# An antibody Fv against Acidaminobacter PilT

Target, twitching motility protein PilT (possibly a single domain): MFSLIAGNRGSGKTKTLIEMANERAKSSNGSSIFIDADKSHMYDLPHNVRYISTIELPLKTAEEFFGFVCGLMASDYDLENLYIDGIKKTMKGTEQDIYENVQRIEAFAEVNNVKVVATITCEEDEIPEALKKYIKA

Starting Fv: VH: EVQLVESGGGLVQPGGSLRLSCAASGFTSTFGVYHWVRQAPGKGLEWVASIIPFMGFTYYADSVKGRFTISADTSKNTAYLQMNSLRAEDTAVYYCARDDLLTEFDYWGQGTLVTVSS VL: DIQMTQSPSSLSASVGDRVTITCRASQSIDNYLAWYQQKPGKAPKLLIYSASRLQSGVPSRFSGSRSGTDFTLTISSLQPEDFATYYCQQIYSTPYTFGQGTKVEIK

Predicted complex (target, then binder):
């Protein structure tokens, strides 16, 4: 499954994602991974949530990011939760490339029973039509 | 033991107002999304409104826009539906439903009856 | 708005019968479809989510499938407690529309 948390810069999206990761870590039987586009949040997460910063990874395209995520899911059969802070920063490429990459991640996460939650910086009325289904309301 | 309990239904004249409450208890997640779904007597289900409290987003059916306001108080685990300018066609049982992020409407209350009649 | 066309509107069947209920979406909704059971005087109960996934505690005789914009709820061997009205709902985009419902009567 794939869900998006949307809001303006400063609306608390990252804080919400971190709180969700902390809350689920208390009840999760599987492993959890938090992917960040920088390093500012490493110490805000519980020790049983693996933190990965894409700053130090040689990922330059949305396709490369998808391959990386597939590798994480394939290498950890106990992966239950995947958190992605800032899909525009982590995936790179055109807006269309990012939207297609989200759909590919959703499809692969469904096959592997991984729950994906990601953040996107945008106004509610600026949410791309292709992504509105992930705002689950 | 998770539970949703609706309250605030009753008989009201056209043009009147009612406020429905949906009290949630026993949920371990604080990231619930709340929905109101109504069912007119002998009719099918109709989605009315939804709120995502942790994003601040609200959504309404066209039939209730401008008349109904959905809200939530996360500190009380309670959602509300303020219904103004009520009409006869608003007569229904009003169900509260909740999903936790990444799930469907998987928890429902018992419903509360709203009757709008002269 | 996405229209959900549910059929049949009612049916009668015997215990042990295979029952099939269909919903068609007026546009693509991917797998964002749920099936609910509602008994008289009760709230709806979720049976199937994501078009084909069985909700916890729901008997395995219930199943869901998708072909394009056509969705099917199947009860493989109808039981007396399956007397109810069944609804599909799309959760792809607001308004989150329901089908008209299918009343299943047991002879």

The site combined a largely hydrophobic strand surface (M1 to A6, K115 to V117), a helix face (T16 to R24), and a stretch running from E124 to the last residue, A137. VH covered the strands and helix, while VL met K133 and the area around E110. Binder residues are marked VH or VL and numbered sequentially along each chain; unmarked residues are the target's. All structures and outcomes here were computed, and none was measured.

1. The first variant was VH S29->D/VH Y59->F. The serine had grazed E23, and the tyrosine lay lightly against E124 and I135. Checked in silico, the pair looked like a large downgrade. No reliable complex emerged. An aspartate beside E23 may have been repelled, though the lost hydroxyl could also have mattered. The starting design remained the parent sequence.

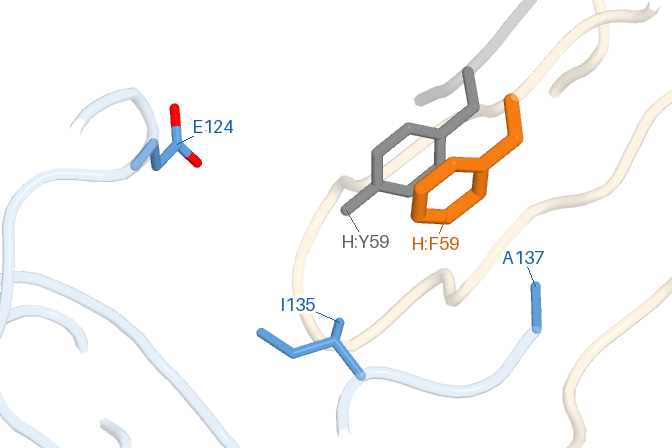
VH Y59->F near target E124, I135 and A137, with the old side chain gray, the new one orange and target residues blue. Dashes in these pictures mark polar contacts in a single prediction; only those that persist from model to model count as bonds in the text.

2. Next came VH F57->Q/VH L101->V/VL T94->S. VH F57 had rested on A6, E124, I127 and I135. VH L101 had covered S3, M20 and V117, its backbone hydrogen-bonded to R24, while VL T94 had no lasting contact. These substitutions seemed to leave predicted affinity far lower, and were dropped. Docking became uncertain, plausibly because two hydrophobic contacts were weakened at once.

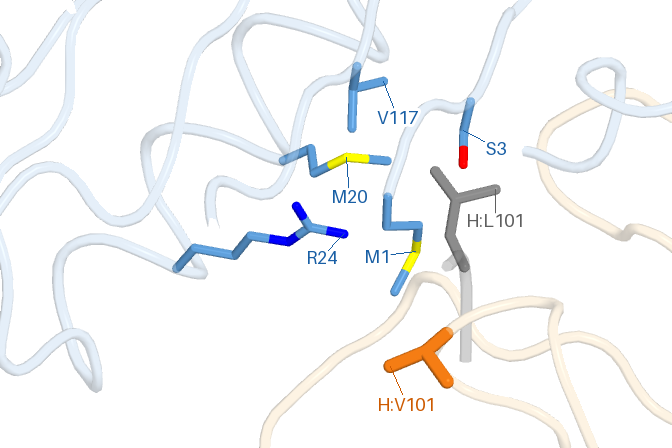
VH L101->V with target M1, S3, M20, R24 and V117.

3. VH S50->Y/VH L102->I changed a serine with no regular target contact and a leucine lying across M1, F2, S3, K115 and V117. With both made, the binder was expected to bind much worse, and the parent sequence stood. Its placement was unresolved. Isoleucine's early branch may have fitted the strands poorly, or the tyrosine may have crowded neighboring loops.

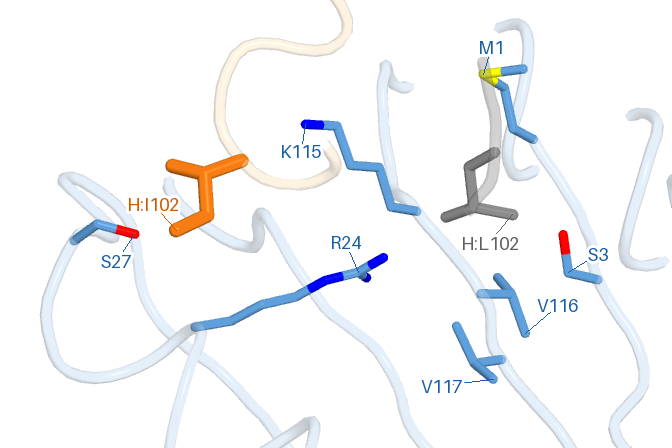
An overlay of VH L102->I beside target M1, S3, R24, S27 and K115 to V117.

4. VH S29->K/VH F31->M altered the serine at the edge of E23 and the ring seated on T16, E19, M20 and E23. The change sharply decreased predicted affinity and was not kept. No dependable pose was found. Flexible methionine may have been a poor stand-in for a flat ring on this helix, although the lysine could share the blame.

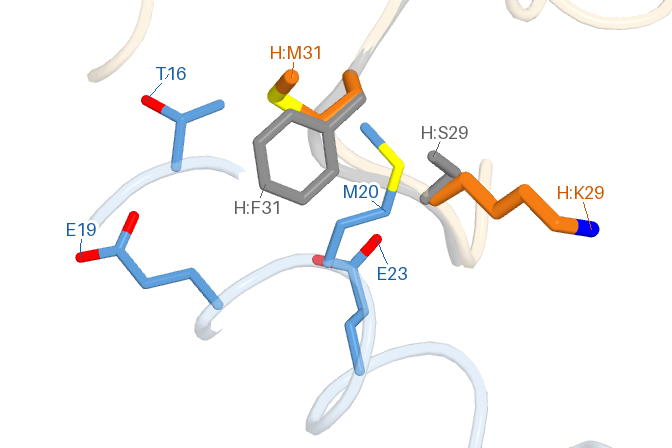
An overlay of VH F31->M/VH S29->K at target T16, E19, M20 and E23.

5. VH F31->P/VH S50->L/VH T103->I replaced the same helix-facing ring and two residues without persistent target contacts. The modelled variant probably bound far less tightly, so it was set aside. It could not be placed with confidence. Proline both removes the aromatic surface and constrains the backbone, which may have distorted CDR-H1.

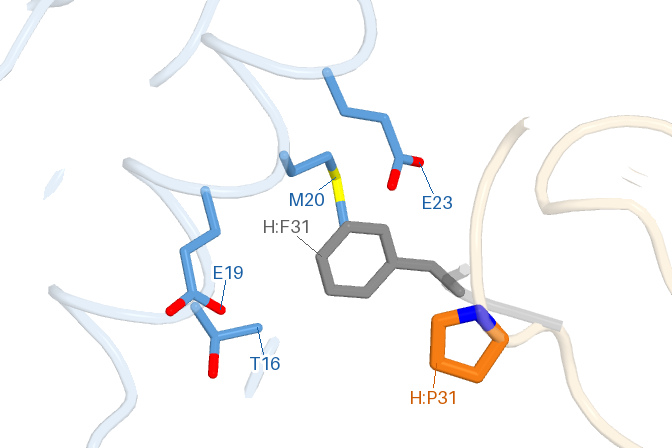
An overlay of VH F31->P at target T16, E19, M20 and E23.

6. In VH T103->V/VL Y92->W, the threonine had no steady partner and the tyrosine had leaned on K133. In silico, this looked like a major downgrade, and the parent sequence was retained. The complex was poorly defined. Aromatic rings can lie well along a lysine, but tryptophan may have been too bulky here.

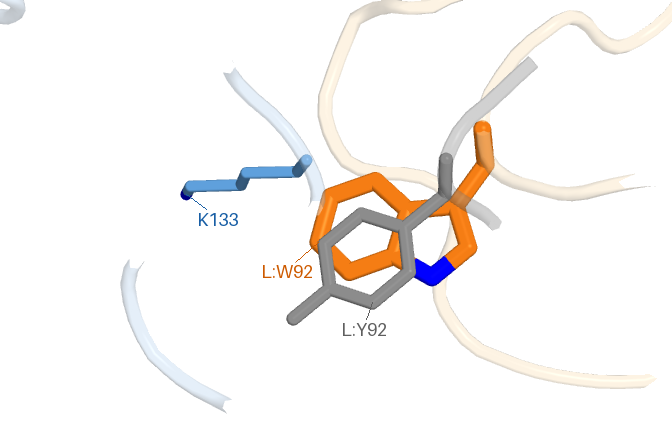
VL Y92->W beside target K133.

7. VH L101->I/VL I91->S changed the leucine touching S3, M20, V117 and R24, along with a VL residue that had no consistent contact. The pair appeared to leave predicted affinity higher, and became the parent sequence. VH I101 kept S3 and M20 and reached A137, giving up V117 and the R24 hydrogen bond. VL S91 made a backbone hydrogen bond to K136. A closer fit around the target's C-terminus may explain the gain, but neither substitution was tested alone.

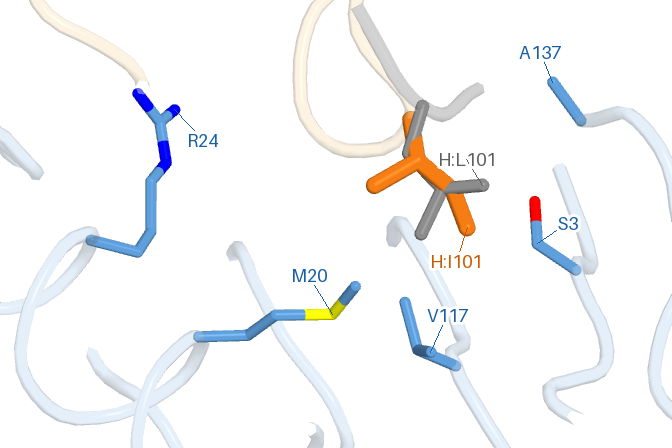
VH L101->I with target S3, M20, R24, V117 and A137.

8. VH T28->Y/VL Y92->E followed. The threonine had skimmed E23; the tyrosine had lain on K133, with a backbone hydrogen bond to K136. The resulting binder was predicted to bind far worse and was discarded. VH Y28 still only brushed E23, and VL E92 scarcely reached K133, forming no salt bridge. The hydrogen bonds from VH S29 and VH T30 to E23 also vanished. Opposite charge apparently did not replace the ring's packing, and CDR-H1 may have been disturbed too.

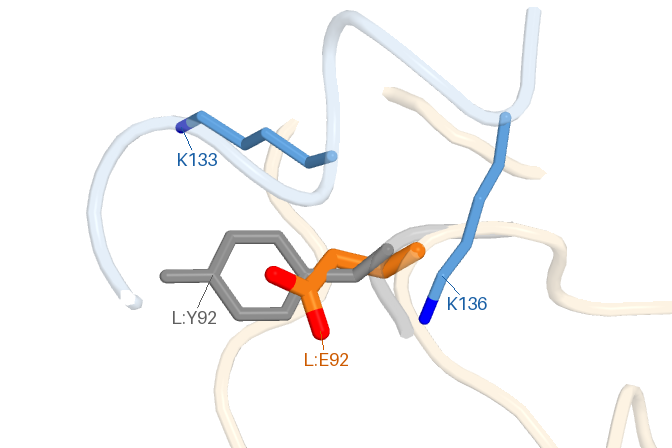
VL Y92->E near target K133 and K136.

9. VH F57->T/VL S91->G replaced the ring on A6, E124, I127 and I135 and the serine bonded to K136. The change greatly reduced computed affinity, leaving the parent sequence in place. No convincing arrangement was obtained. Threonine was probably too small to span that patch, and glycine may have loosened CDR-L3.

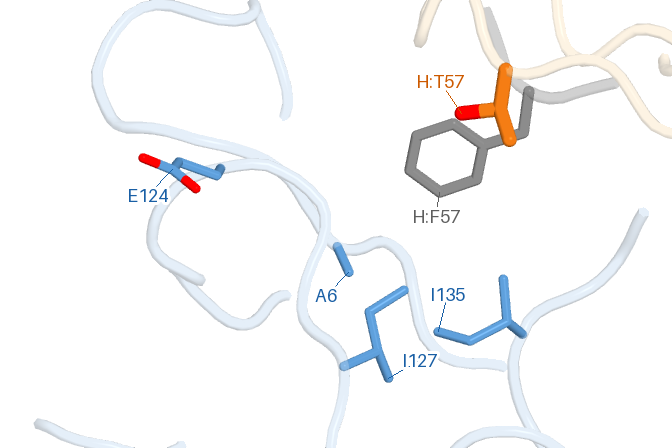
VH F57->T with target A6, E124, I127 and I135.

10. VH F31->S/VL Y96->V exchanged one aromatic residue on the T16 to E23 helix face and another against K136. The variant was predicted to bind much less tightly and went no further. Its position on the target was uncertain. The smaller side chains probably left both surfaces uncovered.

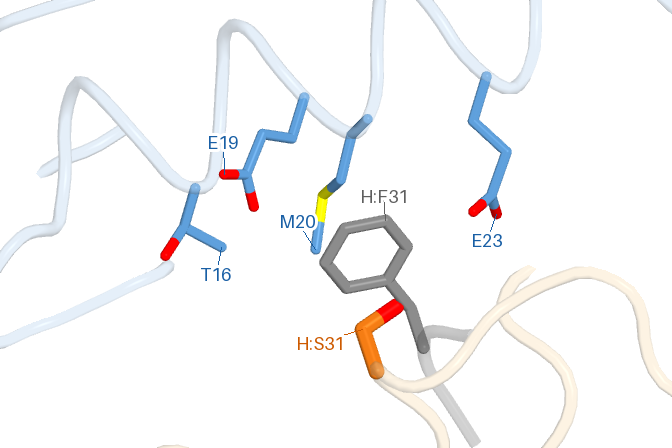
An overlay of VH F31->S at target T16, E19, M20 and E23.

11. In VH T28->K/VH D99->M/VL R53->N, the VH residues had only glanced off E23 and A137, respectively. The arginine had formed a salt bridge with E110 and a hydrogen bond with N113. Computationally, the trio looked like a steep downgrade and was rejected. No trustworthy pose resulted. Losing the salt bridge was a plausible cause, since asparagine is short and neutral.

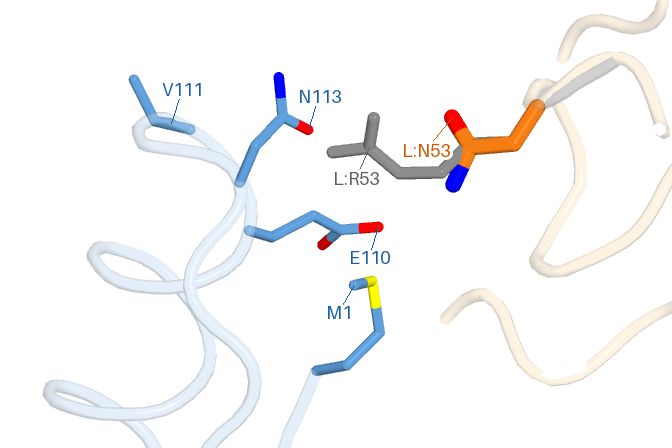
An overlay of VL R53->N near target M1, E110, V111 and N113.

12. VH T30->K/VH L102->F changed a threonine hydrogen-bonded to E23 through side chain and backbone, and a leucine that by then rested on M20 and R24. The pair seemed to raise predicted affinity and was carried forward as the parent sequence. VH K30 kept the backbone bond and lay along E19, forming a salt bridge. VH F102 spread over M1, F2, S3, R24, K115 and V117. Charge pairing and broader strand coverage could each have helped, despite the loss of the hydrogen bond between VL R53 and N113.

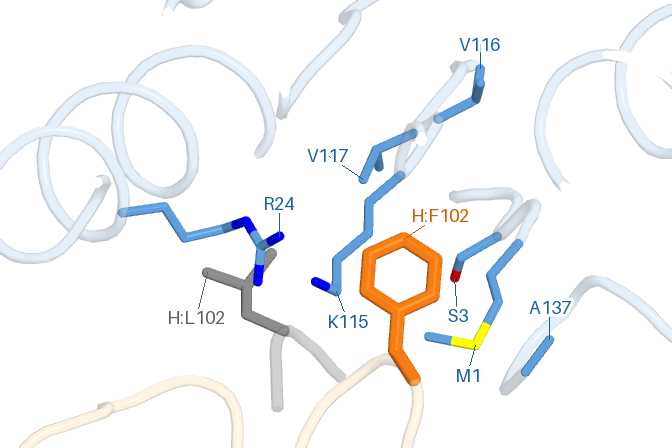
An overlay of VH L102->F with target M1, S3, R24, K115 to V117 and A137.

13. VH S29->K/VH M55->I replaced a serine hydrogen-bonded to E23 and a methionine nestled against I5 and I135. With these in place, binding was expected to be much worse, and the parent sequence held. The docking was unreliable. Lysine may have been too long to reproduce the serine's bond, and branched isoleucine may have lacked methionine's reach.

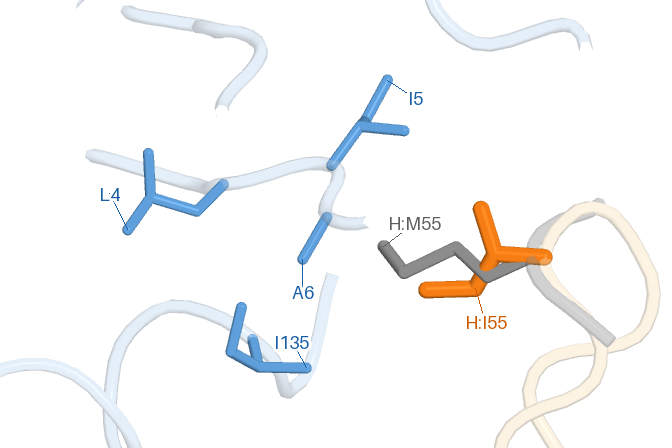
VH M55->I with target L4, I5, A6 and I135.

14. VH M55->F/VH D99->Y/VL Y92->F changed that same methionine, an aspartate now salt-bridged to K136, and the tyrosine on K133. Predicted affinity fell heavily, and none was adopted. With no settled pose, the cause was unclear, though two new rings may have crowded the interface.

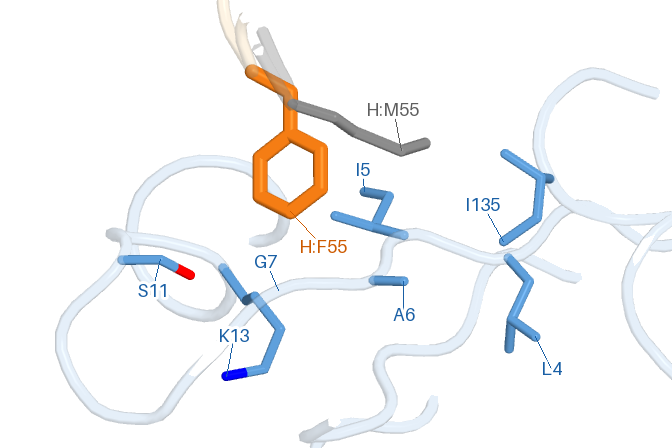
An overlay of VH M55->F near target L4 to G7, S11, K13 and I135.

15. In VH V33->D/VH T58->D/VH D99->N, the valine had just touched K136, the threonine had just touched E124, and the aspartate had held the K136 salt bridge. The modelled variant probably bound more tightly, and became the parent sequence. VH D33 lay against A137 and hydrogen-bonded to its backbone. VH D58 remained marginal, and VH N99 lost the salt bridge, only grazing A137. Elsewhere, VH F54 gained I5 and A137, and VL R53 gained M1. A snugger fit at the chain end may have outweighed the lost charge pair, though individual contributions were unresolved.

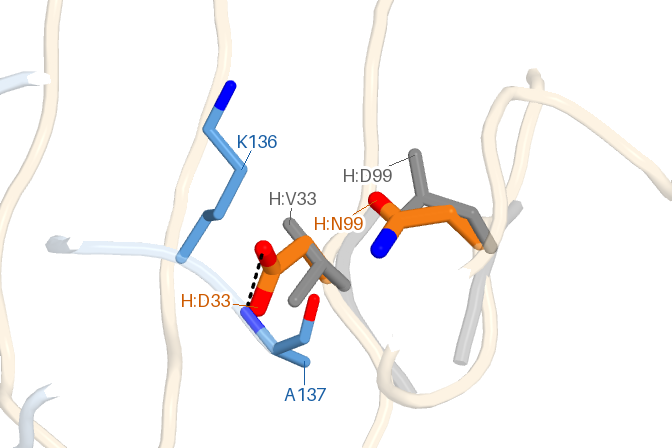
VH V33->D/VH D99->N beside target K136 and A137.

16. VH Y59->N/VH F102->Y changed the tyrosine bordering E124 and I135, and the ring covering M1, F2, S3, R24, K115 and V117, whose backbone also bonded to that of A137. In silico, this looked like a large downgrade and was not retained. No credible complex formed. The added hydroxyl may have been buried without a partner, or VH Y59 may have mattered more than its light contacts suggested.

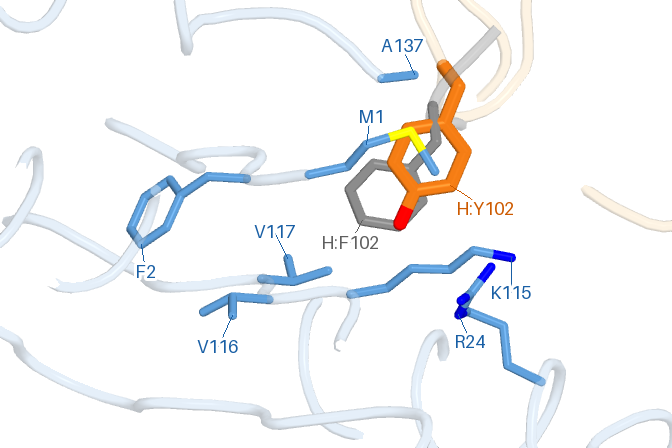
An overlay of VH F102->Y with target M1, F2, R24, K115 to V117 and A137.

Variant 15 was the best design, with a confidently modelled interface and predicted binding far better than the start.

Final Fv: VH: EVQLVESGGGLVQPGGSLRLSCAASGFTSKFGDYHWVRQAPGKGLEWVASIIPFMGFDYYADSVKGRFTISADTSKNTAYLQMNSLRAEDTAVYYCARNDIFTEFDYWGQGTLVTVSS VL: DIQMTQSPSSLSASVGDRVTITCRASQSIDNYLAWYQQKPGKAPKLLIYSASRLQSGVPSRFSGSRSGTDFTLTISSLQPEDFATYYCQQSYSTPYTFGQGTKVEIK

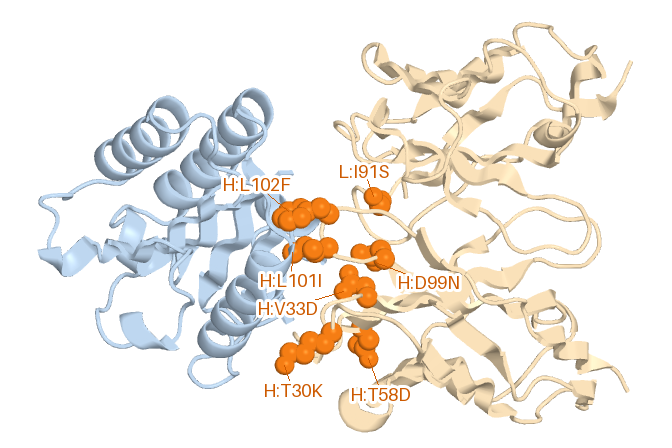
The final complex, with the target pale blue, the binder pale orange and side chains that differ from the start as orange spheres.

The predictions favored a hydrophobic center: VH F31 on the helix, VH I101 on S3, M20 and A137, VH F102 across the strands, and VH M55 and VH F57 around A6 and I135, supported by VH I52 and VH F54. Around it they favored matched polar groups: VH S29 for E23, VH K30 for E19, VH D33 for the A137 backbone and VL S91 for K136. VL R53 paired with E110, while VL D30 and the rings of VL Y32 and VL Y92 met K133.

The predictions argued against replacing the rings at VH 31, VH 57 or VL 92, putting a charge at VH 29, using branched or aromatic residues at VH 55, or placing large side chains at VH 99. Even similar residues were risky: at VH 102, phenylalanine appeared in an improved variant, whereas isoleucine and tyrosine appeared in much poorer ones. Every variant combined substitutions, so these preferences remain inferences about individual positions.